# Mutating a minibinder against a Brassica pectinesterase inhibitor domain

The target was a pectinesterase inhibitor domain-containing protein from Brassica.

Target sequence: MALAISQAEKTAVFVDETAKKDPTLKASFTECHKAYLAVVADLKSANVKLKLSPDTAHYDVRASNDKIRRVAELVGTNSDTASTTLKEMTMQMEKLLDLAAGAADAVDDDDENIHRRV

Starting binder: SSEFRERLFKGVKDPREVRERLEAALDSRDTSPAEKRIAILAALEIAFFAGDDELIDSIRELAASR

Folding the sequences together gives this model.
């Protein structure tokens, strides 16, 4: 989870700096920044839960998908360089979060439900 | 757990070695279920940021077989 958290934090910084520099993007990128801060919080929570409660870790990772989809909606069809960069970073984040959700479910503590798949 | 992940993949330069180290960790009786989940995720992250889709698929198949 460490690399996923780091990538989300890097994205949050990019978004915050863009909102401060570009008045035309400020409103949308301020909301994207809030969404990415919430993603970071969810992933940090999921990272702790990987040791203790894999089912709840899975839900934290999946909850991040709604926030990721919100970012995609906020940038919409924008074609400027900053919005295009954010769309690419967000698409990569969604792919990584799907992999992380699978990994959270990969091994059960009690040998139950071994039929779950990554 | 970050110490376990760091020890497991320290110094890896060849992506194929990621899969070998993961397999050894998954097959070890000394690796807890939590450590196995951490190892799988760390291997997937390494493969993902390397852009190696074949390695990603190989890791997913390895994890599913355990």
């Amino acid at each position: 989870m460490a690399l996923a958290i780091s990538q989300a934090e890097k994205t949050a910084v990019f978004v915050d700096e863009t909102a401060k520099k570009d008045p035309t993007l400020k409103a949308s990128f301020t909301e994207c920044h809030k969404a990415y801060l919430a993603v970071v919080a969810d992933l940090k929570s999921a990272n702790v839960k990987l040791k203790l409660s894999p089912d709840t870790a899975h839900y934290d990772v999946r909850a991040s998908n709604d926030k990721i989809r919100r970012v995609a909606e906020l940038v919409g069809t924008n074609s400027d360089t900053a919005s295009t960069t954010l769309k690419e970073m967000t698409m990569q984040m969604e792919k990584l979060l799907d992999l992380a959700a699978g990994a959270a479910d990969a091994v059960d503590d009690d040998d139950e439900n071994i039929h779950r798949r990554v | 757990s970050s110490e376990f992940r760091e020890r497991l993949f320290k110094g890896v330069k060849d992506p194929r070695e990621v899969r070998e180290r993961l397999e050894a960790a998954l097959d070890s009786r000394d690796t807890s279920p939590a450590e196995k989940r951490i190892a799988i995720l760390a291997a997937l992250e390494i493969a993902f940021f390397a852009g190696d889709d074949e390695l990603i698929d190989s890791i997913r198949e390895l994890a599913a077989s355990r």

Every structure and every change in binding here was computed by a prediction model, not measured.

## The binder's third helix

When the binder underwent A34K, its complex with the target was predicted to form far less readily. A34, early in the third helix, had only grazed target L50 and K51, and with lysine there the model could not place the binder reliably. A long, positive side chain may have been crowded or repelled beside K51.

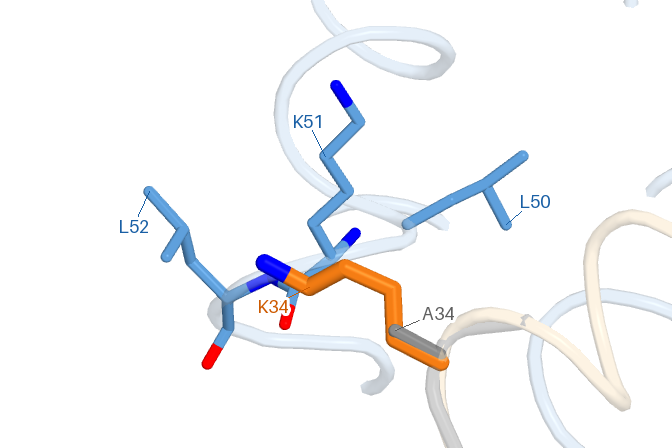
A34K laid onto the earlier pose near target L50, K51 and L52, with the old side chain gray, the new one orange and the target blue. Throughout, dashed lines are the polar contacts of just the one model drawn; the discussion ignores those that don't recur across predictions.

Introduced together, R37K+I40F left predicted affinity about the same. R37 had rested against target P54, A104 and V107 and hydrogen-bonded to the V107 backbone; lysine stayed against P54 and V107 and bonded to the A104 backbone instead. F40 kept isoleucine's contact with target A103 and added V107, which binder K36 lost. Gains and losses may have cancelled, and we stayed with the starting design.

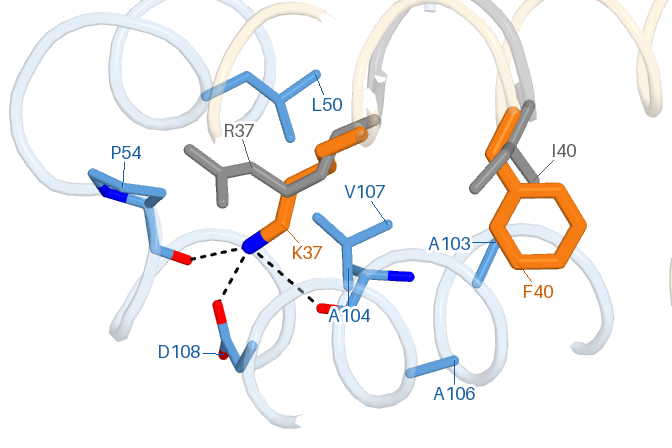
R37K+I40F with target P54, A103, A104 and V107.

F49W gave a likely better binder, which became the running best. F49 had touched target L3, Q7 and L96, whereas tryptophan kept only L3. Meanwhile, binder F48 gained target L99 and binder S1 lost target K51. The benefit may have come from a shift in seating, since tryptophan's own contacts did not explain it.

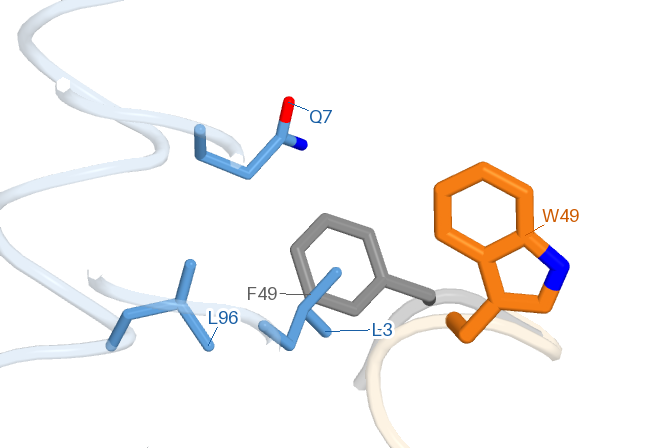
F49W with target L3, Q7 and L96.

With R37Q, predicted affinity fell steeply, and no dependable complex emerged. In the running best, R37 hydrogen-bonded to the backbones of target L50 and V107 and formed a salt bridge with D109. Glutamine is shorter and neutral, so reach and charge probably mattered, which fitted the earlier tolerance of lysine.

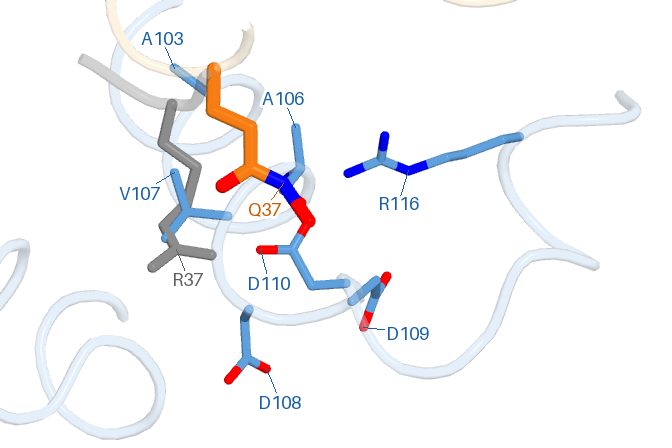
R37Q with target V107, D108 and D109.

After K36S, the complex was expected to form much less readily. K36 had lain against target V107, and the serine variant had no settled position on the target. Serine lacks lysine's long hydrocarbon stem and favors helices less, so either packing or the helix itself may have suffered.

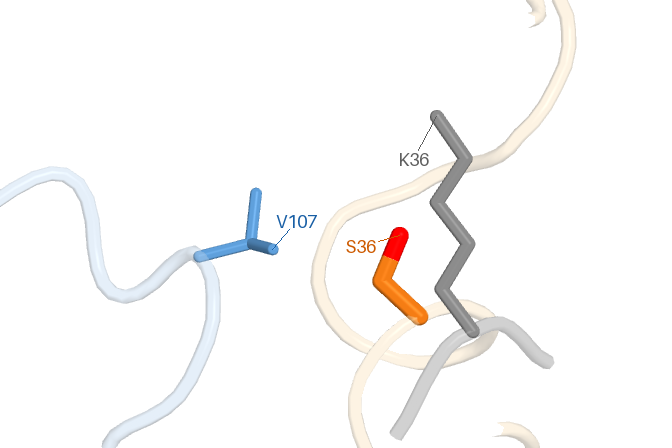
K36S beside target V107.

E45Q severely compromised modelled affinity, leaving the binding arrangement uncertain. E45 had hydrogen-bonded to the backbone of target M1, L3 and A4, where the target's first helix begins. A carboxylate suits the exposed NH groups and partial positive charge at the start of a helix. Glutamine is almost the same size, so the missing charge was the likely cause.

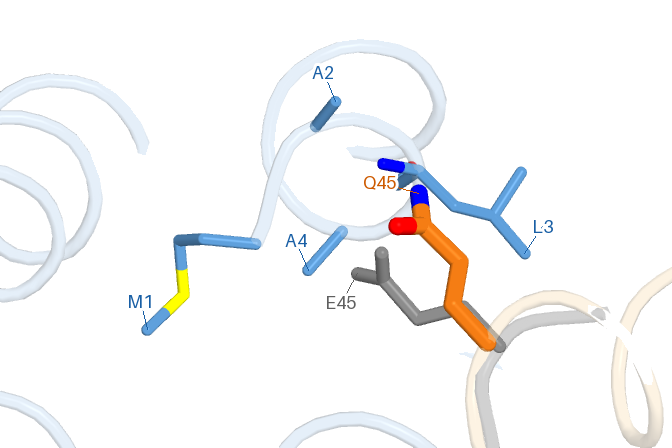
E45Q laid onto the earlier pose at target M1 through A4.

S2D+I40K made a likely far poorer binder, one the model could not dock with confidence. S2, in the binder's first helix, had just brushed target K51, while I40 had sat against A103. Putting a charge on that nonpolar patch seemed the likelier problem, but neither mutation was tried alone.

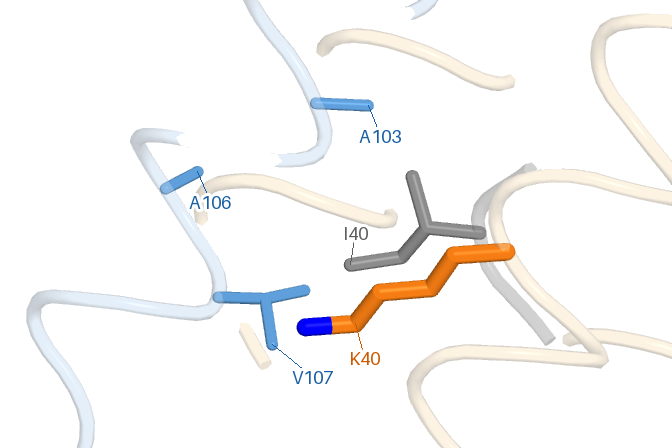
I40K with target A103, A106 and V107.

With L44V, expected affinity dropped sharply. L44 had leaned on target L99, and the valine variant found no reliable fit. Valine is still hydrophobic, but it is shorter and branches close to the backbone, so it may have fallen short of L99 or strained the helix.

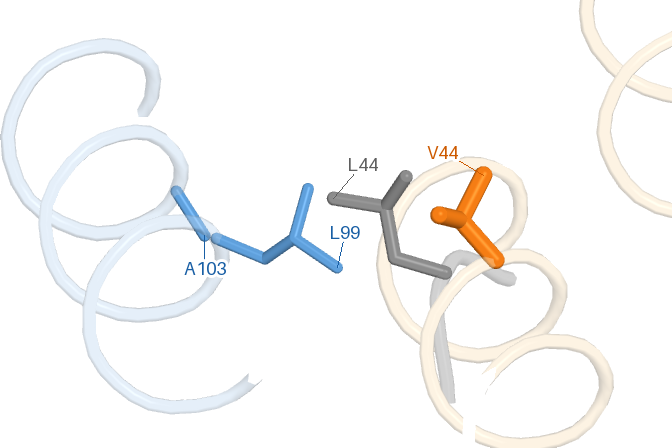
L44V with target L99 and A103.

When the binder took on I38T, the complex was predicted to form less readily. I38 had nestled against target K51, whereas threonine only skimmed L50 and K51. The smaller, more polar side chain probably covered less of the lysine's nonpolar stem.

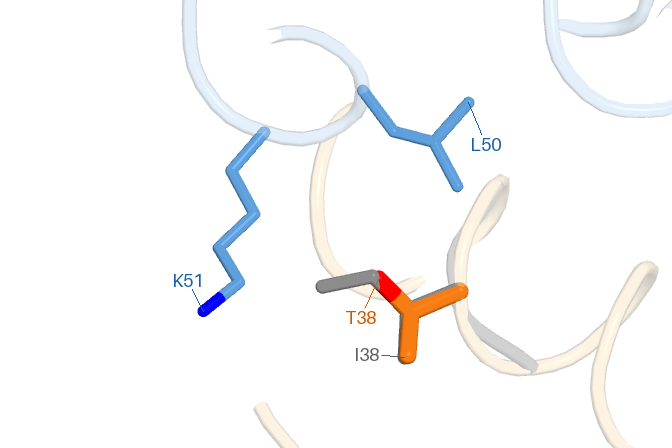
I38T with target L50 and K51.

## The third helix and the binder's C-terminal end

R37H+I56Y greatly weakened predicted affinity, and the complex could not be modelled convincingly. Histidine, short and mostly neutral, was a poor match for R37's backbone bonds and its salt bridge with target D109, echoing the glutamine result. But tyrosine also added bulk where I56, in the fourth helix, had met target L99, so the blame could not be assigned.

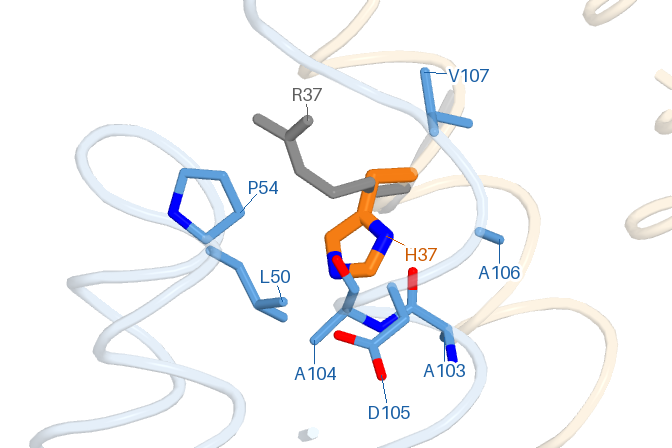
R37H laid onto the earlier pose near target L50, P54, A104 and V107.

R66Q yielded a likely stronger binder and joined F49W in the running best. Neither arginine nor glutamine at this last position of the binder held a lasting contact with the target. Elsewhere, binder E45 gained a hydrogen bond to the backbone of target A2. Any effect was presumably indirect.

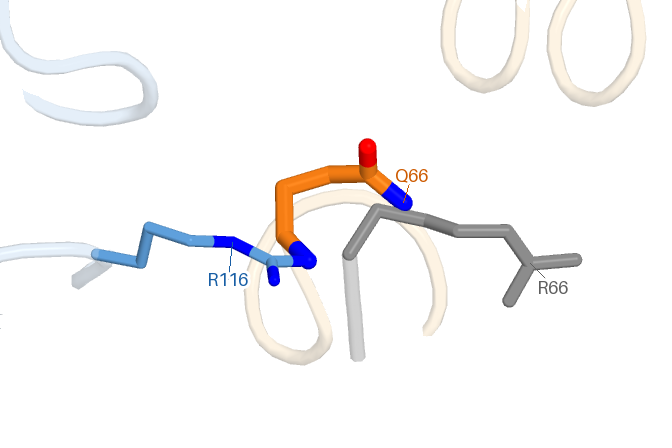
R66Q with target R116.

With E45R+F48Q, affinity was predicted to plunge, and no trustworthy arrangement remained. Arginine reversed the charge facing the backbone of target M1 through A4. Glutamine removed the ring that had lain across target Q92, K95, L96 and L99. Either could have been costly, though E45Q had already shown how sensitive position 45 was.

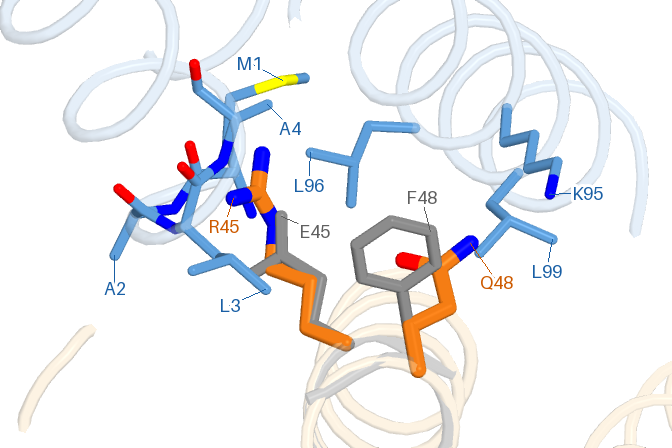
E45R+F48Q laid onto the earlier pose at target M1 through A4, K95, L96 and L99.

Once the binder carried L44Y, its complex was expected to form less readily. Tyrosine kept target L99 and added A103, and binder I56 also reached L99. However, binder E45 lost its bond to the backbone of target A4, and binder R60 lost a salt bridge with target D98. The ring may have nudged the helices out of position. With valine also disfavored, leucine seemed the best fit of those tried.

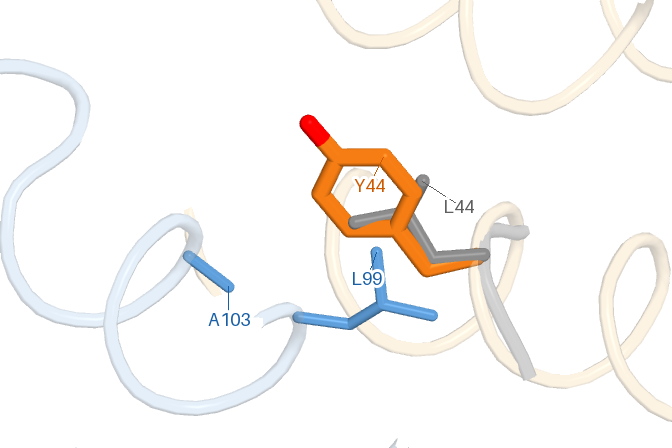
L44Y with target L99 and A103.

W49A+R60K improved predicted affinity and became the running best, keeping R66Q but replacing the earlier tryptophan. W49 had rested on target L3, which alanine scarcely reached. In the fourth helix, R60's salt bridge with target D98 gave way to a faint touch of K60 on L99. These thinner contacts did not explain the gain, and neither mutation could be credited alone. They did suggest that the large ring and the salt bridge were dispensable.

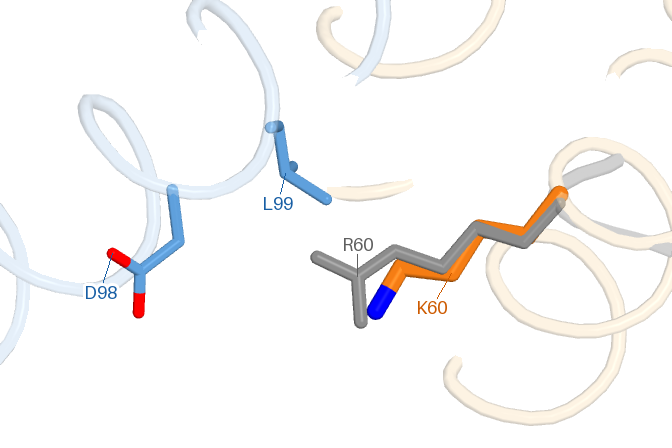
R60K with target D98 and L99.

A63G produced a likely much weaker binder. A63, in the fourth helix, had lightly brushed target A106; glycine made no persistent contact, and binder P33 lost target D109. Those losses looked small for such an effect, so glycine's flexibility may have loosened the helix.

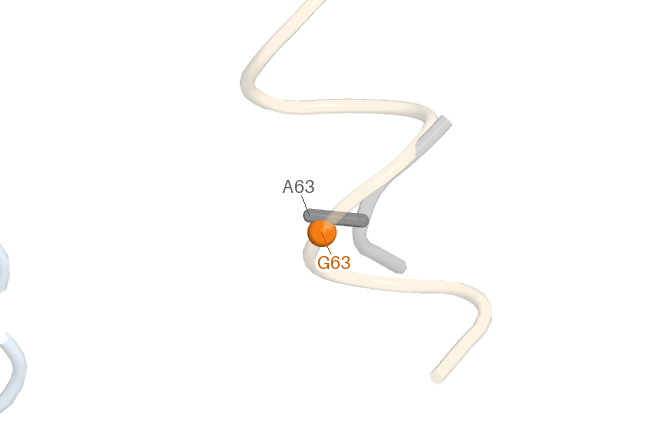
A63G, with the old binder laid onto the new pose and no target residue close enough to draw.

## The two ends of the third helix

With E45R+F48W, expected affinity decreased drastically, and the binder's placement became unreliable. This time position 48 stayed aromatic, though larger, where phenylalanine had met target Q92, K95, L96 and L99. Arginine again faced the start of the target's first helix. That shared charge reversal was the natural suspect, but tryptophan's own effect remained unknown.

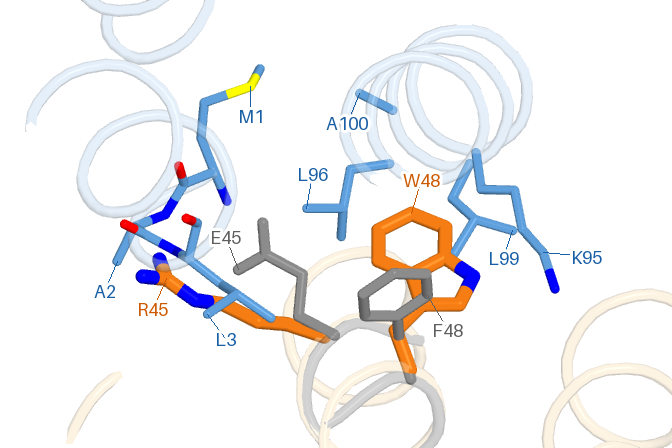
E45R+F48W laid onto the earlier pose at target M1 through L3, K95, L96 and L99.

When the binder underwent P33L+I40V, the complex was predicted to form far less readily. L33 kept proline's contact with target D109 and added V107, and V40 still touched A103. Yet binder R37 lost both its bond to the backbone of target L50 and its salt bridge with D109. Either mutation might have disturbed that arginine's position, a cost the added contact apparently did not repay.

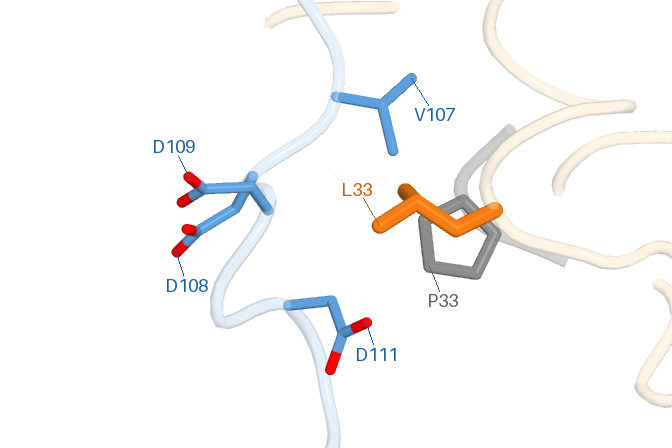
P33L with target V107, D108 and D109.

L41F+E45D badly compromised modelled affinity, with no convincing complex. L41 had fitted against target M1, A100 and A103, where a rigid ring may have been too bulky. Aspartate kept E45's charge but, being shorter, may not have reached the backbone of target M1 through A4. The two effects could not be separated.

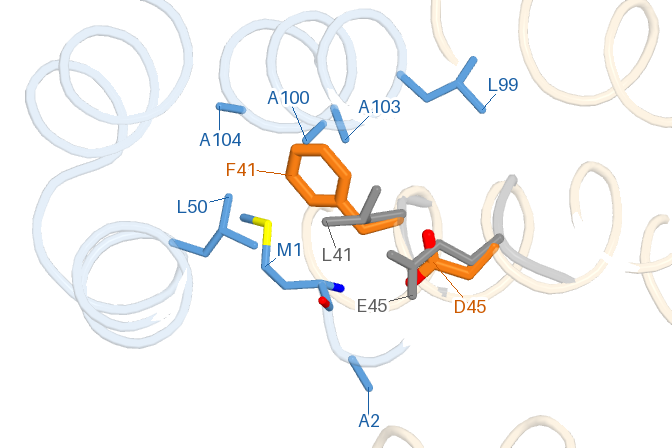
L41F+E45D laid onto the earlier pose near target M1, A2, A100 and A103.

## What this target wants

The best design overall carried F49A+R60K+R66Q. It was predicted to bind far better than the start, with a confidently modelled interface.

Final binder: SSEFRERLFKGVKDPREVRERLEAALDSRDTSPAEKRIAILAALEIAFAAGDDELIDSIKELAASQ

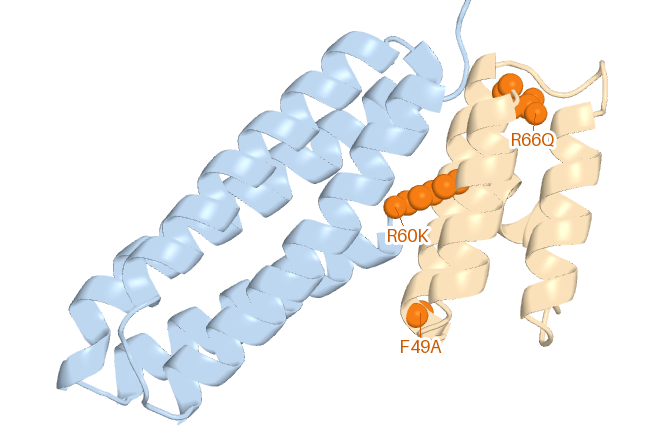
The final complex, with the target pale blue, the binder pale orange and the side chains that differ from the start as orange spheres.

The predictions favored a binder whose third helix carried the interface, with a charged anchor toward each end. One was E45, a glutamate capping the backbone of target M1 through A4. The other was a long, positive side chain at 37, where arginine reached target D109 and the L50 and V107 backbones; lysine was tolerated alongside I40F.

Around those anchors, the predictions favored nonpolar surfaces: binder I40 on target A103, L41 on M1, A100 and A103, L44 on L99, and F48 across Q92, K95, L96 and L99. The evidence for 40, 41 and 48 came only from contacts and paired mutations. Binder K36 against target V107, I38 and a small A34 near K51, and P33 beside D109 also looked worth keeping.

The predictions argued against removing either anchor's charge, valine or tyrosine at 44, lysine at 34, smaller polar residues at 36 or 38, and glycine at 63. The predicted gains came at the binder's periphery, at 49, 60 and 66, where more contact did not reliably mean a better design.